Student: A tryptophan stands out in the largely helical site on this target, an antibiotic biosynthesis monooxygenase from Geodermatophilus. The binder is an antibody Fv, numbered sequentially along each chain.

Target: MSTAILINCFEVAPDQDERFLTLWKQADELLRSRGGYRSTCLHKALGPQARFRYINVAELDAVETWQSIVSSPGFGAIAEQMRQFQPSPGLYAVEISHTVPSTEPA

Starting Fv: VH: QVQLQESGPGLVKPSETLSLTCTVSGGSVRELFVYYGWIRQPPGKGLEWIGSIFSSGNTNYNPSLKSRVTISVDTSKNQFSLKMNSMTAADTAVYYCARSKVGEDFWEFLDNLNAFAYWGQGTLVTVSS VL: QSALTQPPSVSGAPGQRVAISCTGSSAEIGSGYRLHWYQQLPRTAPKLLIYGNTYRPSGVPDRFSGSQSGTSASLVITGLQPEDEADYFCQSFDFGTMISVFGTGTKVTVL

Predicted structure:
Amino acid sequence: MSTAILINCFEVAPDQDERFLTLWKQADELLRSRGGYRSTCLHKALGPQARFRYINVAELDAVETWQSIVSSPGFGAIAEQMRQFQPSPGLYAVEISHTVPSTEPA
Amino acid sequence: QVQLQESGPGLVKPSETLSLTCTVSGGSVRELFVYYGWIRQPPGKGLEWIGSIFSSGNTNYNPSLKSRVTISVDTSKNQFSLKMNSMTAADTAVYYCARSKVGEDFWEFLDNLNAFAYWGQGTLVTVSS
Amino acid sequence: QSALTQPPSVSGAPGQRVAISCTGSSAEIGSGYRLHWYQQLPRTAPKLLIYGNTYRPSGVPDRFSGSQSGTSASLVITGLQPEDEADYFCQSFDFGTMISVFGTGTKVTVL
């Protein structure tokens, strides 16, 4: 299976939101410019019980897309700036998927 | 255990193209997040990085050599190769192929970029008429 | 082409500490780089001693250590042993360009 899900969890203090989002947007622009990037959603914790203040979920065409991204010029420099937020990117495949029907009339 | 073995001609005439192959055993050239490299060492001198190829196929070359170097992978033979055009006496050297370690996590991967943990024995290439 | 500058040679008696510097411009060493170190015994292929500025691969003794500060990096050998007599090379890797550069090499002599 060539389709891959990239999940990245970030530890961000509340007073660091602006700095984090600035860096994240720079990384996002680089990633989208490389192609093979189907979608990404950056999620913010709704409350203090969540371990990670931000979680990014991205859908990639293939595992090879992530390999190309991490070996590209400029990626390492952005990753180093992001290190303060302890990113933990990993590749996943969908193991199980369910869709619950809408409560709206069909 | 990953092992690397260089093969190719030991003698090349001036202006000809050098073609070397590195055969990988105990591992696969298709392994993700791995760099393969070519490094040379003129007799009695230091190491010079020629270039690297990442498992994705991306290549990066020493700027002083870039115009005449090509690195490629043959997955069917579990090999990667070096071609270097327009050889001169200055290119006489021991040529090594090398491979990075697979990192255990994202940060270890970044810390191992172009860090060559596995080396071939080296092959002497002499450029002489 | 630029190279990283290392002293041509250093020496020490068994048990002593030696340090090998690796110096470049800000374009060759800095916060956007990784430094690696290799040992090369006579007529053998180089062996990776230090990667990512400070980490030792499995099997490398803890008497070898690496550090980086500013545009300079250092390999330190403590408890110098006769088998440490070899050539030592630093290597930089630039995240911005994906280019590597080797240092000029240092011969370590054990007296």
């Amino acid at each position: 299976m060539s389709t891959a899900i990239l999940i990245n969890c970030f530890e961000v203090a509340p007073d660091q939101d602006e700095r984090f989002l600035t860096l994240w947007k720079q990384a996002d622009e680089l990633l989208r410019s490389r192609g093979g990037y189907r979608s990404t959603c950056l999620h913010k914790a709704l409350g203090p019980q969540a371990r990670f203040r931000y979680i990014n979920v991205a859908e990639l065409d293939a595992v090879e897309t992530w390999q190309s991204i991490v070996s590209s010029p400029g990626f390492g420099a952005i990753a180093e700036q992001m290190r303060q937020f302890q990113p933990s990117p990993g590749l996943y495949a969908v193991e199980i998927s369910h869709t619950v029907p809408s409560t709206e009339p069909a | 255990q990953v092992q690397l073995q260089e093969s190719g001609p030991g003698l090349v005439k001036p202006s000809e193209t050098l073609s070397l192959t590195c055969t990988v055993s105990g591992g696969s050239v298709r392994e993700l997040f791995v760099y393969y490299g070519w490094i040379r060492q003129p007799p009695g001198k230091g190491l010079e990085w020629i270039g690297s190829i990442f498992s994705s196929g991306n290549t990066n070359y020493n700027p002083s050599l870039k115009s005449r170097v090509t690195i490629s992978v043959d997955t069917s033979k579990n090999q990667f190769s070096l071609k270097m055009n327009s050889m001169t006496a200055a290119d006489t050297a021991v040529y090594y192929c090398a491979r990075s370690k697979v990192g255990e996590d994202f940060w270890e991967f970044l810390d191992n970029l172009n860090a060559f943990a596995y080396w071939g024995q080296g092959t002497l290439v002499t450029v002489s008429s | 082409q630029s190279a990283l500058t290392q002293p041509p040679s250093v020496s020490g008696a068994p048990g002593q500490r030696v340090a090998i510097s690796c110096t470049g411009s800000s374009a060759e060493i800095g916060s956007g780089y990784r430094l690696h170190w290799y040992q090369q015994l006579p007529r053998t292929a180089p062996k990776l001693l230090i990667y990512g500025n400070t980490y030792r691969p499995s099997g490398v003794p803890d008497r070898f250590s690496g550090s980086q500060s500013g545009t300079s990096a250092s390999l330190v050998i403590t408890g110098l042993q006769p088998e440490d007599e070899a050539d030592y090379f630093c290597q930089s890797f630039d995240f911005g360009t994906m280019i590597s550069v080797f240092g000029t090499g240092t011969k370590v002599t054990v007296l």

Tutor: That is target W66. Every structure and binding outcome here is a computer prediction, not a measurement.

Student: Heavy N114, in CDR-H3, has no lasting target contact. How would you characterise heavy N114G?

Tutor: Favourable: predicted binding improves, making this the current lead. Glycine makes no lasting contact either, and heavy F54 leaves target Q67 and V70, so contacts don't explain the gain.

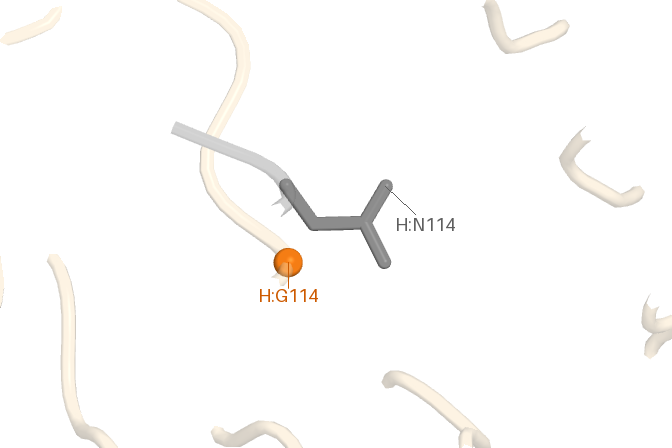
Heavy N114G, with no target residue near enough to draw; close-ups show old side chains gray, new ones orange and target residues blue. In every panel, a dashed line is a polar contact in that particular model; the text counts only contacts that most of the models share.

Student: Heavy D111 forms a salt bridge with target R83 near the like-charged E80, while light G96 grazes target P73 and G74. Is heavy D111N/light G96F predicted to stick better?

Tutor: No, predicted binding stays roughly where it was. Asparagine only brushes R83, and phenylalanine rests against G74 and A77. Losing both an attraction and a repulsion may even out.

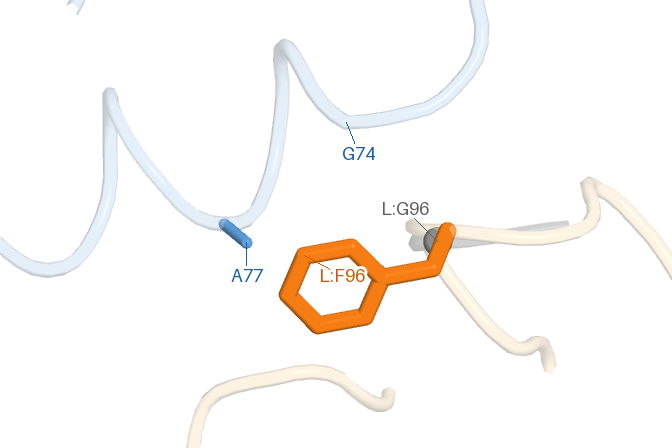
Light G96F with target G74 and A77.

Student: In CDR-H3, heavy F106 packs against target W66, F75, A79 and P89, and heavy F109 against V70. What does heavy F106V/F109I do?

Tutor: It severely impairs predicted binding. Valine reaches W66, V70 and P89 but loses F75 and A79, and isoleucine hardly meets V70. Heavy L110 picks up F75, but these smaller, branched side chains probably fill the hydrophobic surface poorly.

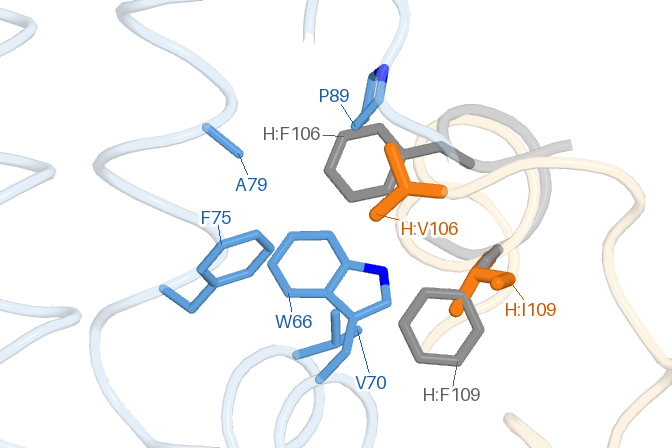
Heavy F106V/F109I with target W66, V70, F75, A79 and P89.

Student: Heavy L32, in CDR-H1, lies against target V63 and Q67, and heavy F109 against V70. Would you anticipate weaker predicted binding from heavy L32Y/F109Y?

Tutor: No, better binding is expected, and this becomes the current lead. Both tyrosines keep those contacts, and Y109 adds a hydrogen bond to the V70 backbone. Heavy S56 also gains target S68 and S71. The new hydroxyl at 109 plausibly helps, though the replacements came together.

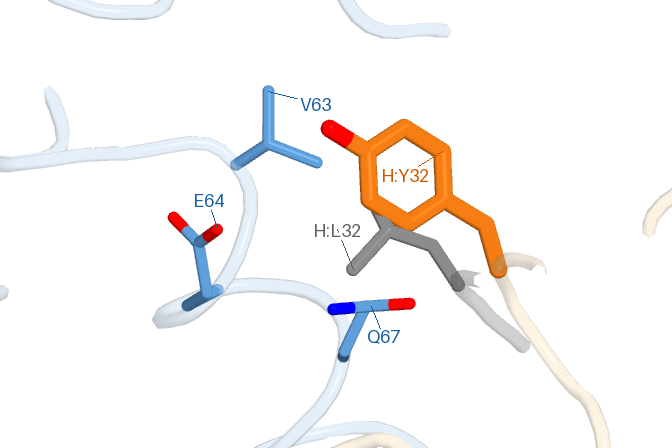
Heavy L32Y with target V63, E64 and Q67.

Student: Heavy N112 has no persistent contact. Light F95, in CDR-L3, covers target G76, A77 and E80 and forms a backbone hydrogen bond with G74. Is the effect of heavy N112Q/light F95L positive, negative or null?

Tutor: Essentially null in the prediction. Glutamine stays clear of the target, and leucine keeps G76 and E80. Light G96 now makes the backbone bond to G74, perhaps compensating.

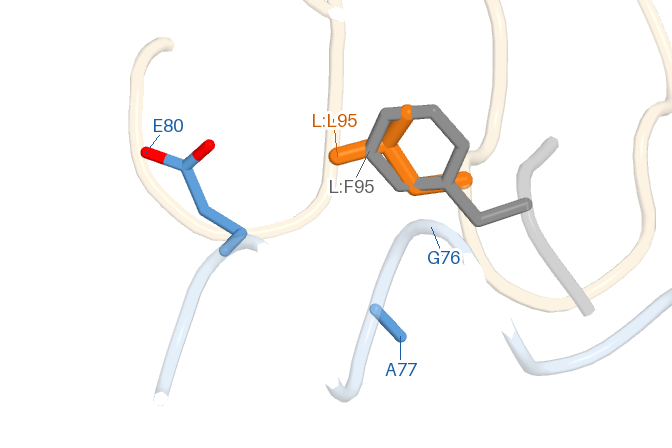
Light F95L with target G76, A77 and E80.

Student: Heavy Y109 packs and hydrogen-bonds at target V70, and light F95 spans G74 to E80. How would you characterise heavy Y109F/light F95L?

Tutor: Unfavourable: predicted binding suffers. Phenylalanine retains the packing without the hydrogen bond, and leucine touches G76 and A77. Since F95L was tolerated in the previous variant, the missing hydroxyl is the likelier cause.

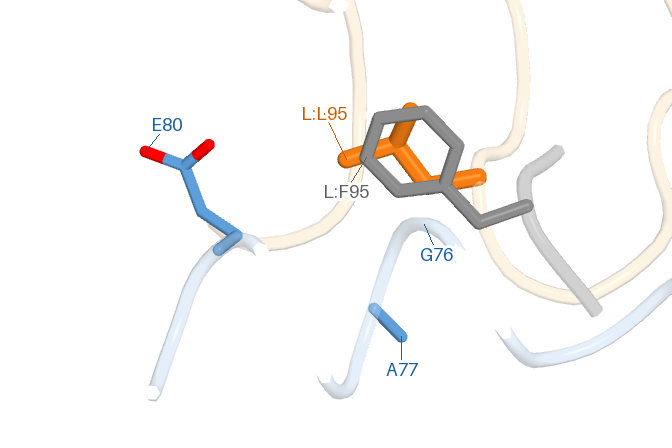
Light F95L beside target G76, A77 and E80.

Student: Heavy F33 contacts target W66, Q67 and V70, its backbone bonding to Q67. Light F95 lies along G74 to E80. Does heavy F33L/light F95L improve modelled binding?

Tutor: No, the prediction hardly moves. L33 keeps only packing against Q67 and V70, and L95 covers G76, A77 and E80. Heavy Y32 gains a hydrogen bond to W66, which may offset the losses.

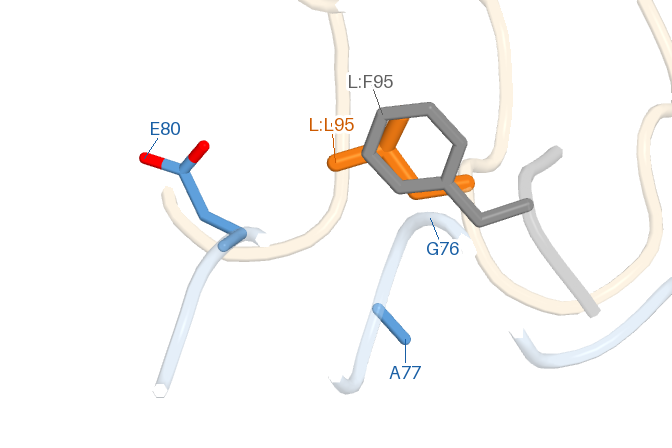
Light F95L against target G76, A77 and E80.

Student: Heavy S56, in CDR-H2, touches target Q67 and S68 and hydrogen-bonds to S71. What does heavy S56G do?

Tutor: It leaves modelled binding about unchanged. Glycine just skims target E64, Q67 and S68, and heavy F33 and S55 lose their bonds to Q67. New packing elsewhere may make up for that.

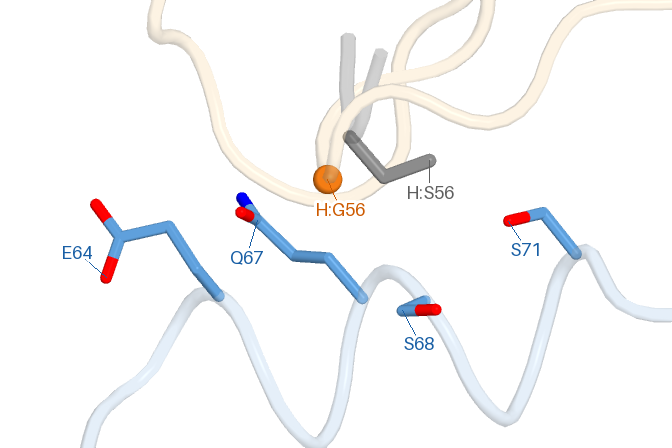
Heavy S56G with target E64, Q67, S68 and S71.

Student: Heavy F106 sits on target W66, F75, A79 and P89, while heavy L110 brushes G76, A79, E80 and R83. Is heavy F106D/L110V predicted to bind less well?

Tutor: Yes, far weaker binding is expected. No reliable bound arrangement emerges, so new contacts can't be described. Burying a carboxylate against that hydrophobic patch is probably costly, though L110V may contribute.

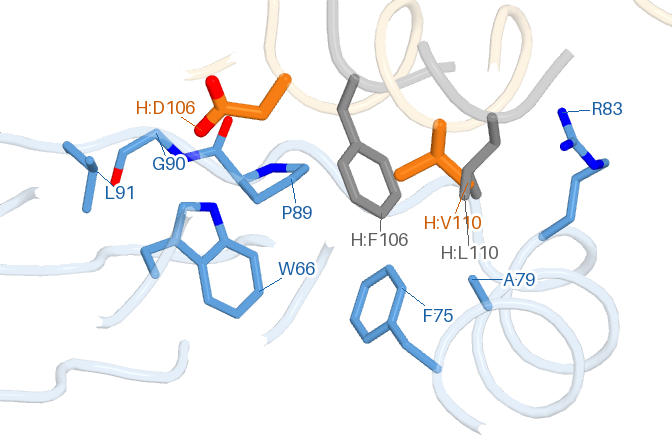
Heavy F106D/L110V with target W66, F75, A79, R83, P89, G90 and L91.

Student: Heavy F33 meets target W66, Q67 and V70, and heavy F106 meets W66, F75, A79 and P89. Is heavy F33M/F106L positive, negative or null?

Tutor: Close to null in the prediction. Methionine keeps V70, and leucine keeps F75 and P89. Position 106 apparently can do without a ring if its side chain is hydrophobic and reaches far enough.

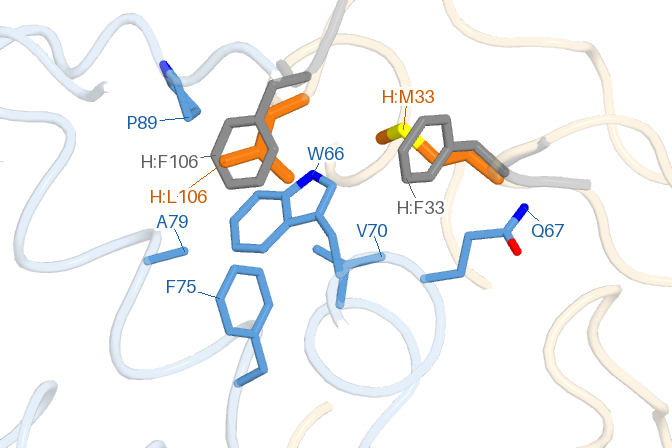
Heavy F33M/F106L with target W66, Q67, V70, F75, A79 and P89.

Student: Heavy Y109 holds target V70, and heavy D111 pairs with R83 near E80. How would you characterise heavy Y109R/D111E?

Tutor: Very unfavourable: predicted binding falls sharply. Glutamate preserves both charge interactions, but arginine finds no stable contact. Losing tyrosine's packing and hydrogen bond is the probable reason.

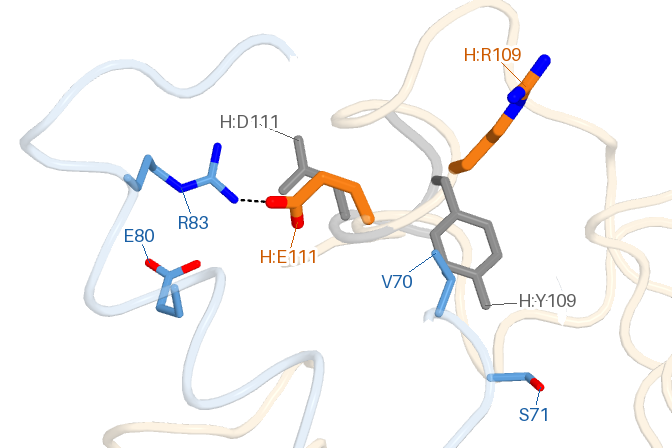
Heavy Y109R/D111E with target V70, S71, E80 and R83.

Student: Heavy F33 lies on target W66, Q67 and V70, whereas heavy N60, in CDR-H2, has no regular contact. Is heavy F33L/N60Y expected to stick better?

Tutor: Yes, it improves predicted binding and becomes the current lead. Leucine only grazes Q67 and V70, but tyrosine reaches target P73 and hydrogen-bonds to the S71 backbone, while heavy S56 and N58 each lose a bond to S71. Tyrosine's reach likely helps, although N60Y isn't tested alone.

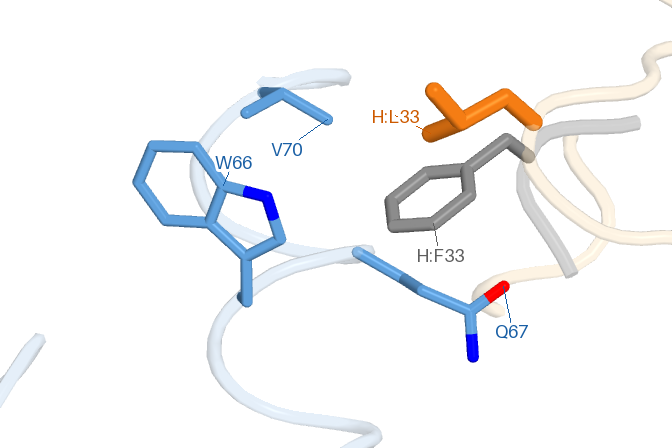
Heavy F33L with target W66, Q67 and V70.

Student: Heavy V34, in CDR-H1, makes no lasting target contact. What does heavy V34T do?

Tutor: Computed binding is much the same. Threonine, similar in shape, also stays off the target. Heavy S56 and N58 regain their bonds to S71 without evident benefit.

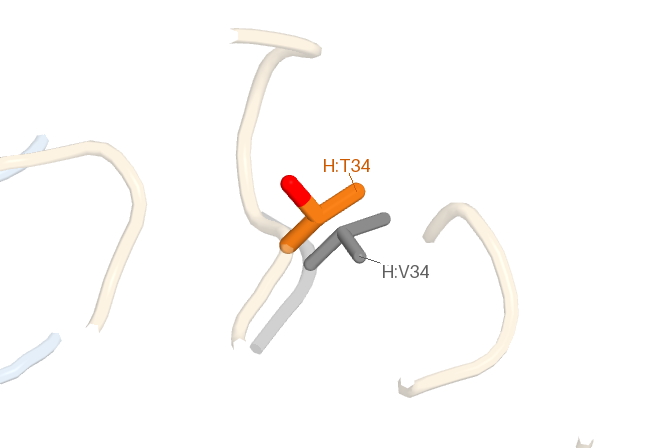
Heavy V34T, with no target residue near enough to draw.

Student: Heavy N58 hydrogen-bonds with target S68 and S71, and light F95 contacts G74, G76, A77 and E80. Would heavy N58D/light F95L be expected to bind less well?

Tutor: No, comparable binding is predicted. Aspartate trades those bonds for a salt bridge with target R34, perhaps an even exchange. Leucine keeps all but E80.

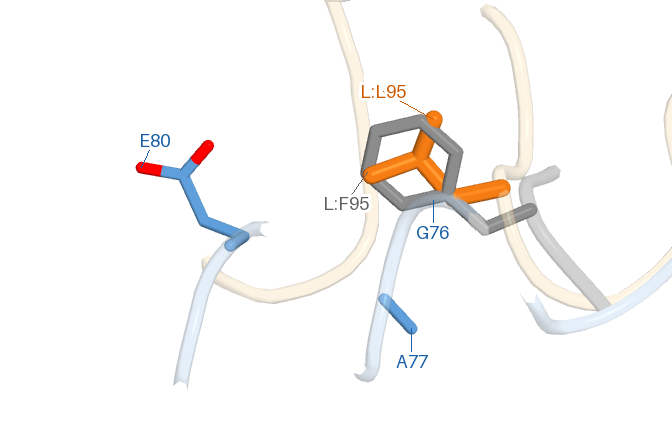
Light F95L near target G76, A77 and E80.

Student: And light F95L alone, replacing the ring over target G76, A77 and E80: positive, negative or null?

Tutor: The predicted effect is about null. Leucine retains G76, A77 and the backbone bond to G74, which light G96 also bonds. The ring seems dispensable.

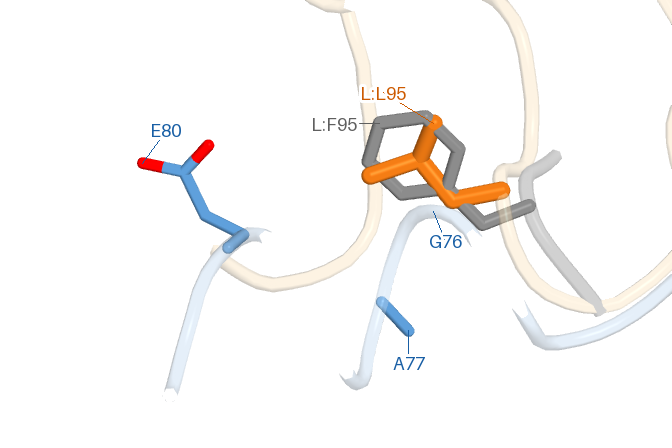
Light F95L alongside target G76, A77 and E80.

Student: Heavy S56 rests on target Q67 and S68, and light F95 on the G74 to E80 stretch. How would you characterise heavy S56G/light F95L?

Tutor: Neutral: predicted binding barely shifts. Glycine skims E64, Q67 and S68, while leucine holds G74, G76 and A77. That fits each replacement being tolerated separately.

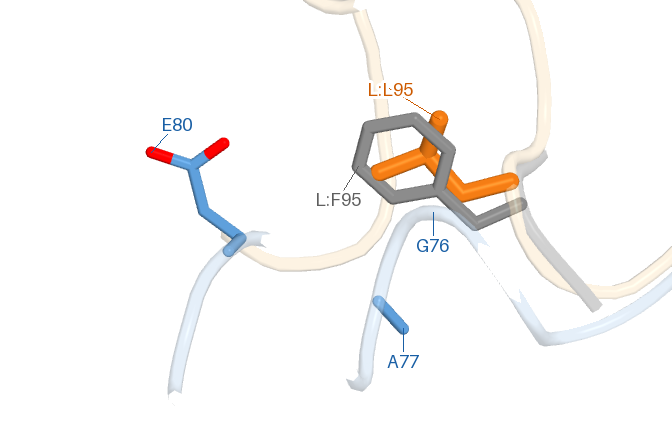
Light F95L facing target G76, A77 and E80.

Student: Light R34, in CDR-L1, packs against target E80 and forms a salt bridge with it, near the like-charged R83. Is light R34K predicted to stick better?

Tutor: No, expected binding stays similar. Lysine loses the packing but keeps the bridge and the nearness to R83, suggesting either positive side chain serves.

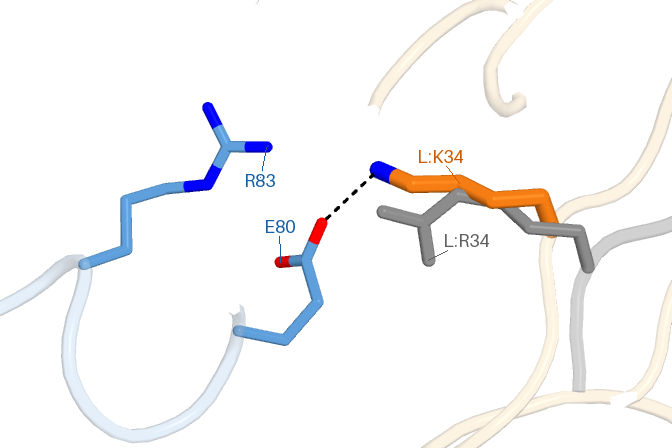
Light R34K with target E80 and R83.

Student: Which design comes out best?

Tutor: The one carrying heavy L32Y/F33L/N60Y/F109Y/N114G, with the light chain unchanged. It is predicted to bind far better than the start, with moderate confidence in the modelled interface.

Its sequence: VH: QVQLQESGPGLVKPSETLSLTCTVSGGSVREYLVYYGWIRQPPGKGLEWIGSIFSSGNTYYNPSLKSRVTISVDTSKNQFSLKMNSMTAADTAVYYCARSKVGEDFWEYLDNLGAFAYWGQGTLVTVSS VL: QSALTQPPSVSGAPGQRVAISCTGSSAEIGSGYRLHWYQQLPRTAPKLLIYGNTYRPSGVPDRFSGSQSGTSASLVITGLQPEDEADYFCQSFDFGTMISVFGTGTKVTVL

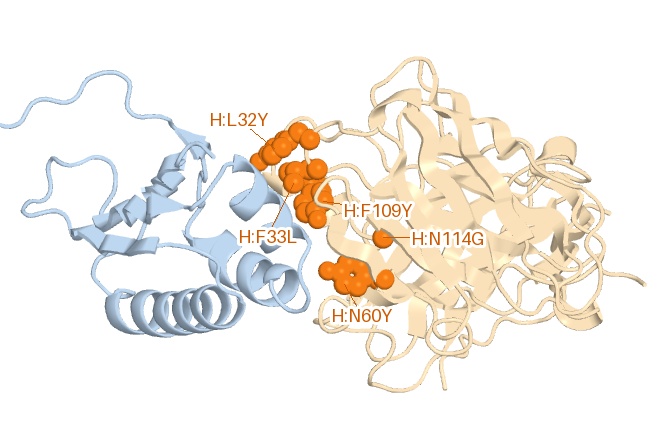
The final complex, target pale blue and binder pale orange, with side chains that differ from the start as orange spheres.

Student: So what does this target want?

Tutor: The predictions favour a sizeable hydrophobic residue, phenylalanine or leucine, at heavy 106 against target F75 and P89. They favour tyrosines at heavy 109 and 60, which pack while bonding to the backbone of target V70 and S71. Tyrosine at heavy 32, beside target W66 and Q67, and glycine at heavy 114 also belong to the best design.

Heavy W107 contacts target A79, R83 and P87, and light M98 covers S71 to P73, but neither is varied. Arginine or lysine at light 34 suits target E80, while heavy 33, 56 and 58 and light 95 accept the replacements tried.

The patterns to avoid, each seen only in paired replacements, are charged or small branched side chains at heavy 106 and 109, and loss of the hydroxyl at 109.